# Recognizing a helix and its neighboring loops on Tse2

The target is a bacterial Tse2 ADP-ribosyltransferase toxin domain-containing protein. The site combines helical surface with loops, mixing nonpolar side chains with charged groups and exposed backbone. A binder, here a 121-residue nanobody, must cover the nonpolar surface while compensating the polar groups that lose contact with water. All structures and binding effects described here are computed predictions, not experimental findings.

Target sequence: MRARISHELALLRRHFGDVEHAEANGEDWFRIPRYVLPDGWRMGDKAVSELPVCFLVKGNYPGDAPYGFLTPAGLNFKGAAPNNTGAPPSTPPFSGEWLHFSWSVENWSATADVGKGSNLLAWVRSFIVRLQEGA

Starting nanobody: QVQLVESGGGLVQAGGSLRLSCAASGFNSGNDTFGWYRQAPGKQRELVAAIFADALTTYADFVKGRFTISRGNAKNTVYLQMNSLSVEDTAVYYCATFDDARGNLSYYSYWGQGTQVTVSS

Predicted complex (target, then binder):
């Protein structure tokens, strides 16, 4: 595990608890075990207030931002399939079936100091903006 | 108690510009995530643009480079510069911010009252 990834895993764990990490093909996968959701999201017909979220960090990180995030498959907003979602482009190394949200940020600017500039904490916190849109 | 006040809406001809402002108050922690959302009659609320941390941004696909979100020099002010407006941009525009509680698995959302943008052809 690269030093940068190790530092950011520790940062995510301080903020989100038992964050899982797995390496695959020179890339790093992260799983946030309990991401809080806005009202209106369901799994099947059951309202959910939190669920796991995962994402892929490619080998050129921190030079480029990550792209997209995954939730459990079947996540819907008030019965509607969420827009800009689909099958995962890559299979995460975590059990279960996943739904990919197309999500990106601009003006990515990382520094050698993980606490300054763009980092995975800012990336993960950005998902709430998408999830507040609903479908 | 967090309060958000939008301003800068109004009537504008197609092709014109508006600058929306969002003044936020009542923060007691470092929440730095702000979004502009809009809702047209009979449509669901949709994300327009958001700004995170210092300068990370995202834009909805329909923006197509026409809008720019930014922070003001006065802290707790966020702007949306809207250029090349078309009738499809007619909506109520809302500013929102999202605060997470210490322990960080709980998100609070705060919304302004909205400002009307009307684009005439």
């Amino acid at each position: 595990m690269r030093a940068r990834i190790s530092h950011e895993l520790a940062l995510l764990r301080r903020h989100f608890g038992d964050v899982e990490h797995a390496e695959a093909n020179g890339e790093d996968w992260f799983r946030i075990p309990r991401y809080v959701l806005p009202d209106g999201w369901r799994m099947g017909d059951k309202a959910v207030s939190e669920l796991p979220v995962c994402f892929l960090v490619k080998g050129n990180y921190p030079g480029d931002a990550p792209y997209g995030f995954l939730t459990p498959a079947g996540l819907n907003f008030k019965g509607a399939a969420p827009n800009n979602t689909g099958a995962p482009p890559s299979t995460p190394p975590f059990s279960g079936e996943w739904l990919h949200f197309s999500w990106s940020v601009e003006n990515w600017s990382a520094t050698a100091d993980v606490g300054k500039g763009s980092n995975l904490l800012a990336w993960v916190r950005s998902f709430i903006v998408r999830l507040q849109e609903g479908a | 108690q967090v309060q958000l006040v939008e301003s800068g809406g109004g009537l504008v001809q197609a092709g014109g510009s508006l600058r929306l402002s969002c003044a936020a108050s009542g923060f007691n922690s470092g929440n730095d995530t702000f979004g502009w959302y809009r809702q047209a009659p009979g449509k669901q609320r949709e994300l327009v643009a958001a700004i995170f941390a210092d300068a990370l941004t995202t834009y909805a696909d329909f923006v197509k480079g026409r809008f720019t979100i930014s922070r003001g020099n006065a802290k707790n002010t966020v702007y949306l510069q809207m250029n090349s407006l078309s009738v499809e941009d007619t909506a109520v525009y809302y500013c929102a911010t999202f605060d997470d509680a210490r322990g960080n698995l709980s998100y609070y959302s705060y919304w302004g009252q909205g400002t009307q943008v009307t684009v005439s052809s």

Numbering is sequential along each chain, with no antibody scheme. Residues belong to the nanobody unless marked as the target's.

Initially, Y37, L47, A50, F52 and F98 surround target V129. T57 pairs its backbone with that of target E106, and D100 forms a salt bridge with target R125. Each trial mutates the running best, beginning with this design.

## Trial 1

The A53G, T58L, G103A variant is predicted to lose affinity for the target. Leucine at 58 still rests against target W103, but it has no hydroxyl, and the hydrogen bond to the target S104 backbone disappears. Y37 also loses its contacts with target V129, Q132 and E133. These losses may outweigh new packing by F52 and L56.

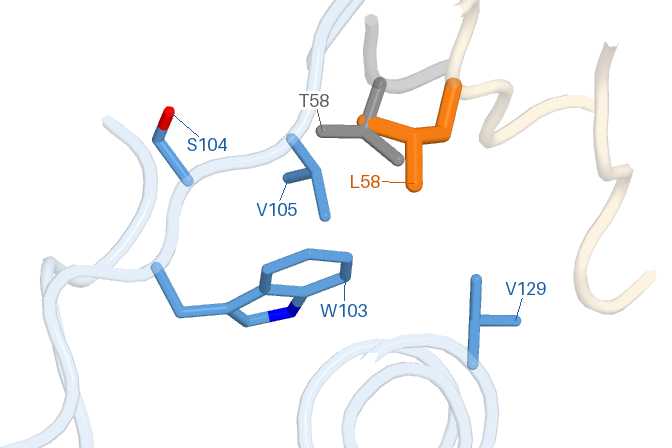
T58L near target W103 and S104, with the old side chain gray, the new one orange and target residues blue. Each close-up shows one of several predicted models, with close polar atoms joined by dashes; only those that persist from model to model count as bonds in the text.

## Trial 2

For the L56M, T57I, N104G variant, predicted affinity improves. Where leucine meets only target W108, flexible methionine also reaches target V105 and A122. I57 keeps the backbone pairing and adds packing against target E106 and N107, while G104 largely withdraws from target F16. Broader nonpolar contact plausibly explains the gain, though no mutation is isolated. All three are carried forward.

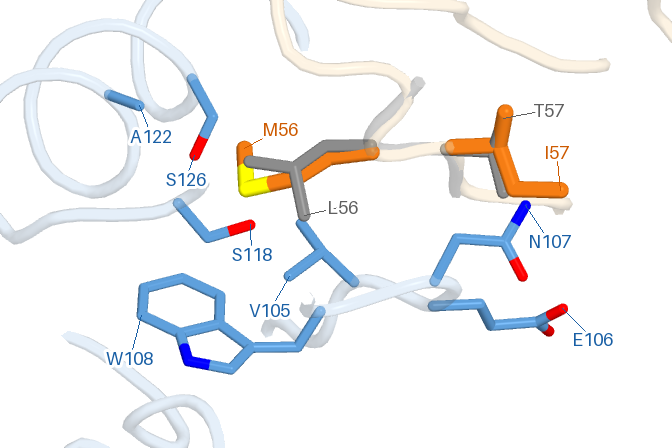
L56M and T57I beside target V105, E106, N107, W108 and A122.

## Trial 3

For binding to the target, D54N, Y59L and F98M together are predicted to be strongly detrimental. The F98 ring spans target I128, V129 and Q132, whereas methionine reaches only the first, a likely cost. N54 trades a hydrogen bond with target S118 for one with the target G117 backbone, and position 59 stays peripheral.

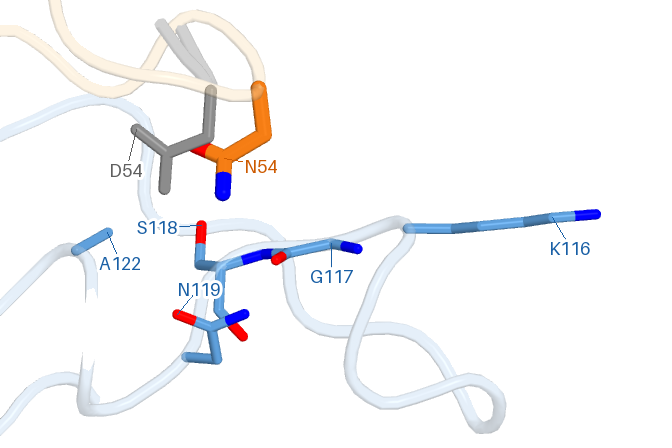
D54N near target G117 and S118.

## Trial 4

In the model, T33I, T58K and D100E seem to help binding. I33 gains contact with target R125. K58 retains threonine's interactions and adds packing and another hydrogen bond at target S104. Glutamate, one methylene longer than aspartate, keeps the salt bridge to target R125 while hydrogen-bonding to target H15. Any of these additions may contribute, and all three mutations join the running best.

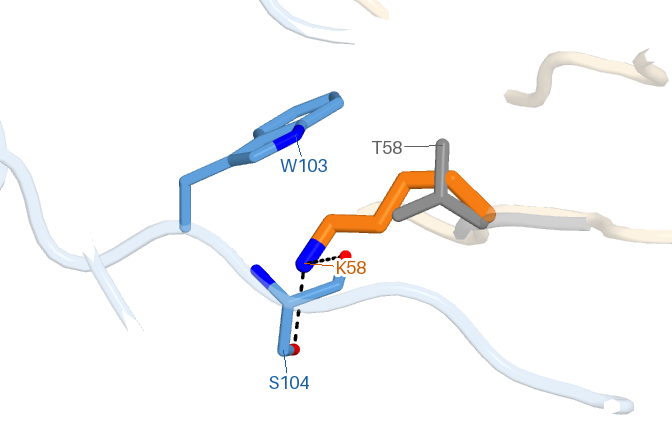
T58K beside target W103 and S104.

## Trial 5

Following A53F, L105K and S106R, the binder is expected to bind less tightly. F53 gains contact with target A122, but neither new positive charge finds a steady partner, and I57 loses its packing against target E106 and N107. The added ring apparently fails to compensate.

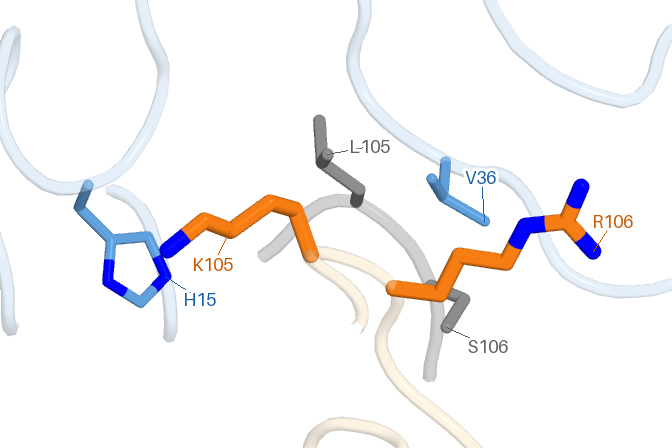
L105K and S106R with target H15 and V36.

## Trial 6

The I33Q, F98L, Y107W variant is predicted to lose affinity. L98 keeps target I128 but gives up target V129 and Q132, again suggesting that coverage of this helix matters. Q33 adds a hydrogen bond to the target R125 backbone, while E100 loses its bond to target H15. The larger W107 reaches no new partners.

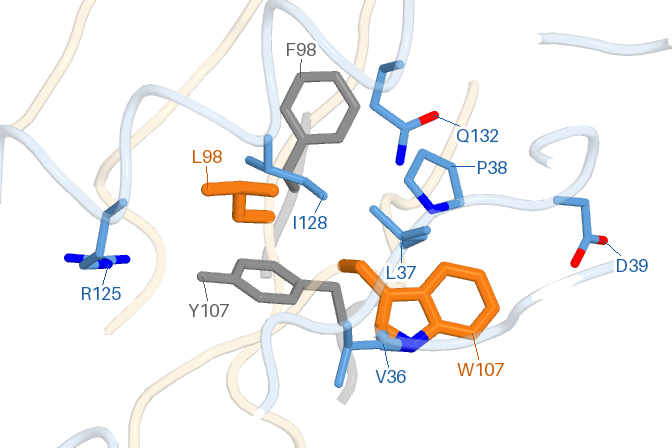
Y107W and F98L near target V36, I128 and Q132.

## Trial 7

For the A55G, G103S, Y107T variant, computed affinity holds steady. Threonine gives up tyrosine's packing against target V36 and I128, and I57 and K58 also shed contacts. Hydrogen bonds from the G55 backbone to target N107 and from D54 to target S118 may offset this. The running best is unchanged.

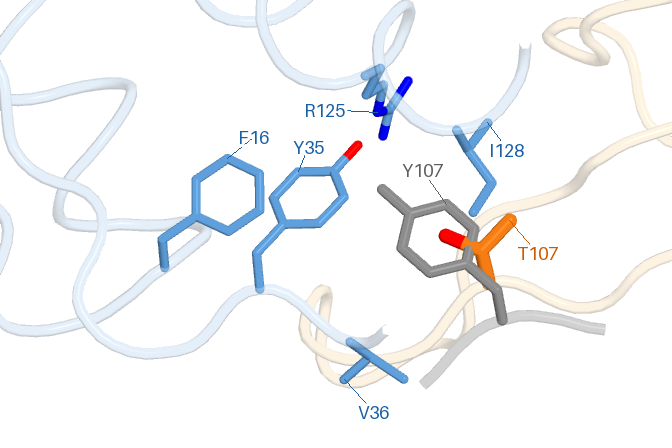
Y107T near target V36 and I128.

## Trial 8

The combination F52W, I57S, K58S is predicted to be highly detrimental to binding. The variant cannot be placed reliably on the target, so its contacts are unknown. It enlarges the ring that lies against target S126 and V129 and shortens two side chains along the neighboring target loop. Crowding and lost packing are both possible causes.

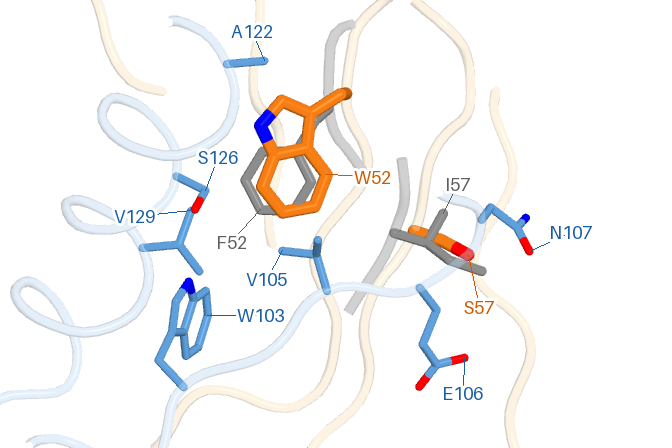
F52W and I57S laid onto the earlier design's pose, near target E106, N107, S126 and V129.

## Trial 9

As modelled, F98G, G103A and Y107N appear to hurt binding severely. Glycine leaves nothing to cover target I128, V129 and Q132, and N107 only grazes target I128. Y37 and R45 also lose hydrogen bonds to the target backbone. Removing both rings probably uncovers their shared patch and loosens the adjacent framework.

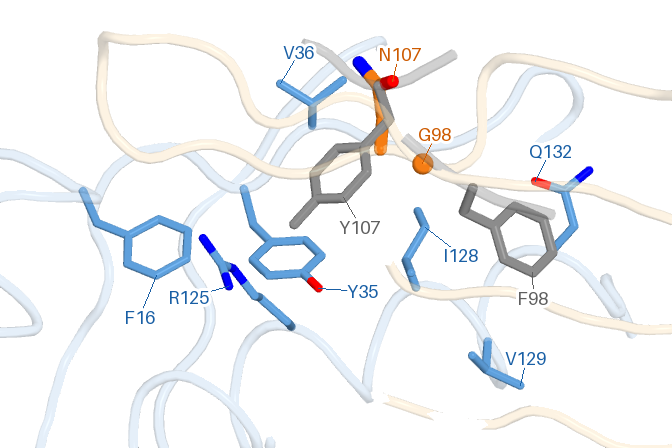
Y107N and F98G with target V36, I128, V129 and Q132.

## Trial 10

With F52Y, F98W and G104E, the binder is expected to hold the target less tightly. Both rings keep their partners and add hydrogen bonds, Y52 to the target S126 backbone and W98 to target Q132. E104 finds no lasting contact, and E100 loses target H15. New hydrogen bonds may not repay the cost of dehydrating polar groups, but the responsible mutation is unresolved.

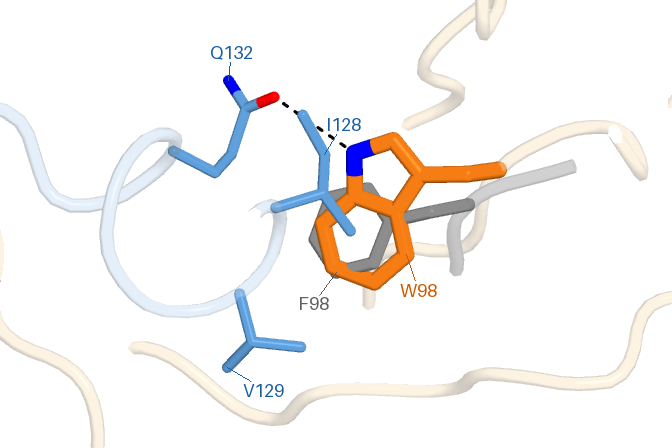
F98W beside target I128, V129 and Q132.

## Trial 11

The N31Y, I57Q, Y107I variant is predicted to match the affinity of the running best, which stays in place. I107 covers target V36 and I128 as tyrosine does, suggesting that a ring is dispensable here. Q57 loses packing but preserves the backbone bond to target E106. Position 31 makes no steady contact before or after.

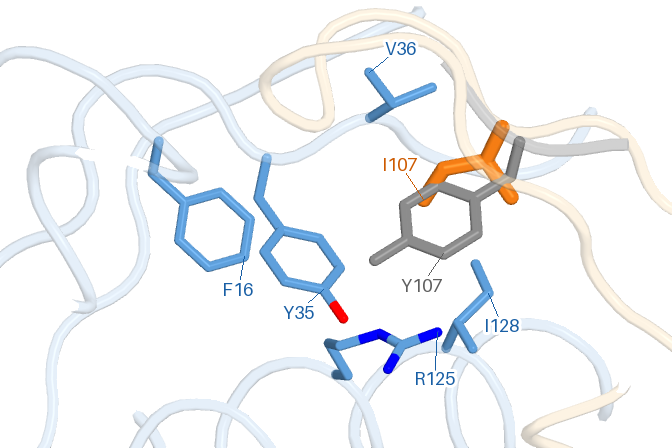
Y107I beside target V36 and I128.

## Trial 12

For the I33E, F52L, F98V variant, predicted affinity declines. E33 adds a salt bridge to target R125, and L52 still meets target S126 and V129. V98, however, touches only target I128. Reduced coverage of the helix may outweigh the new charge pair.

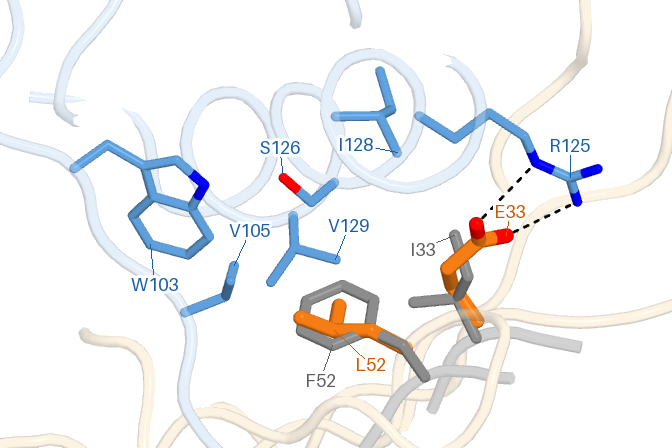
F52L and I33E near target R125, S126 and V129.

## Trial 13

For binding, D54L, I57R and S106D are computed to be strongly detrimental. Position 54 moves from target G117 to target V105, W108, S118 and A122, the patch M56 occupies in the running best. R57 loses all steady contact, including the backbone bond to target E106, while D106 remains marginal. The CDR2 loop seems to shift at the expense of its backbone pairing.

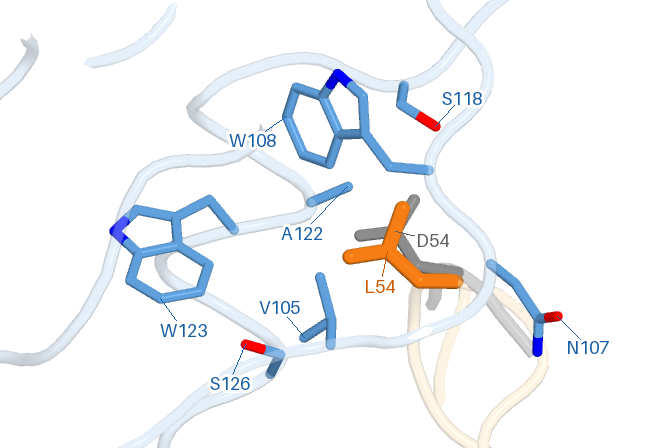
D54L near target V105, W108, S118 and A122, with the old binder laid onto the new pose.

## Trial 14

In the prediction, F52S, D54L and S109T seem to hurt binding. Serine loses the ring's contacts with target S126 and V129, probably leaving a gap. L54 this time stays by target G117. T109 gains packing and a hydrogen bond at target Q132, apparently too little to compensate.

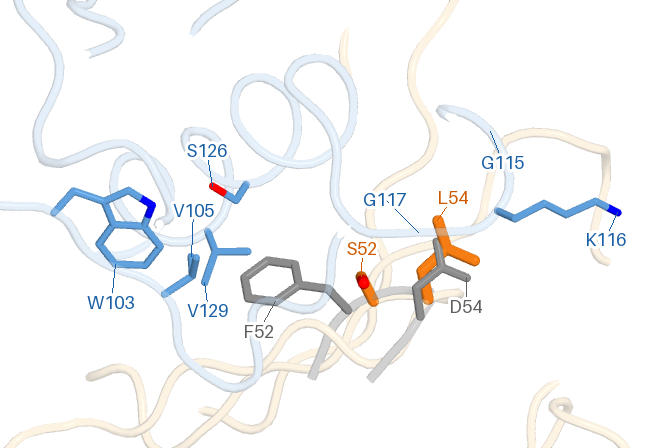
F52S and D54L with target G117, S126 and V129.

## Trial 15

Following D32A, A55G and Y107V, the binder is expected to bind far less tightly, and no dependable model of the complex emerges. The earlier contacts do not explain this. D32 has no steady target partner, and both A55G and smaller residues at 107 occur in variants predicted to be neutral.

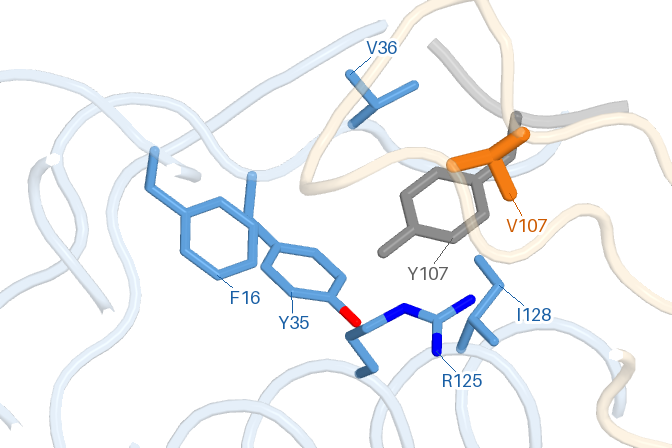
Y107V laid onto the earlier design's pose, near target V36 and I128.

## Trial 16

The N31G, F52L, F98N variant is predicted to lose affinity. L52 retains only target S126, and polar N98 abandons target I128, V129 and Q132. Position 31 remains out of contact. Target V129 thus loses both phenylalanine partners, a plausible source of the decline.

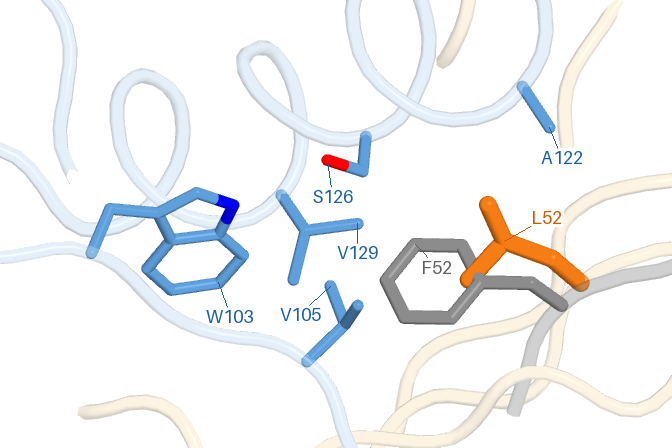
F52L near target S126 and V129.

## Trial 17

For the N31E, M56Y, Y59H variant, modelled affinity declines. Methionine contacts target V105, W108, S118 and A122, whereas tyrosine keeps only the last. A rigid ring may fit this patch poorly enough to outweigh new hydrogen bonds from the E31 backbone to target R125 and from H59 to target E106.

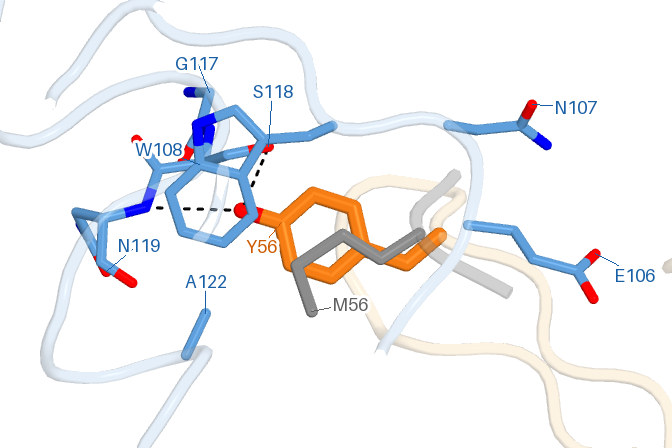
M56Y near target W108, S118 and A122.

## What the target asks of a binder

The best design overall comes from trial 4 and carries T33I, L56M, T57I, T58K, D100E and N104G. It is predicted to bind far better than the starting nanobody, and its interface is modelled with confidence.

Final sequence: QVQLVESGGGLVQAGGSLRLSCAASGFNSGNDIFGWYRQAPGKQRELVAAIFADAMIKYADFVKGRFTISRGNAKNTVYLQMNSLSVEDTAVYYCATFDEARGGLSYYSYWGQGTQVTVSS

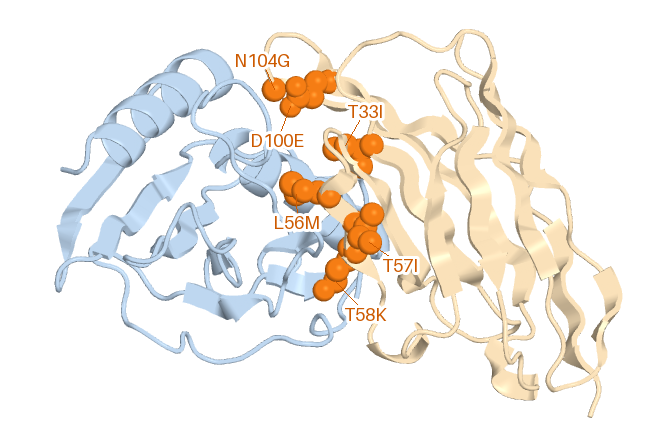
The final complex, with the target pale blue, the binder pale orange and side chains that differ from the start as orange spheres.

The predictions favor a largely nonpolar enclosure around target V129, built from Y37, L47, A50, F52 and F98, with Y37 and R45 hydrogen-bonding to the target backbone. Every variant that replaces either phenylalanine fares worse, although each also carries other mutations.

Along the target loop, they favor flexible, nonpolar M56, backbone pairing between position 57 and target E106, and a residue at 58 that both packs and hydrogen-bonds, as lysine does. Around target R125, they favor nonpolar I33 and an acid at 100 long enough to reach target H15 as well. Position 107 appears more permissive.

The predictions argue against uncovering the target helix, enlarging the rings at 52 and 98, disturbing the backbone pairing or adding charges without partners. On this surface, an extra hydrogen bond or salt bridge is not expected to make up for lost packing at the center.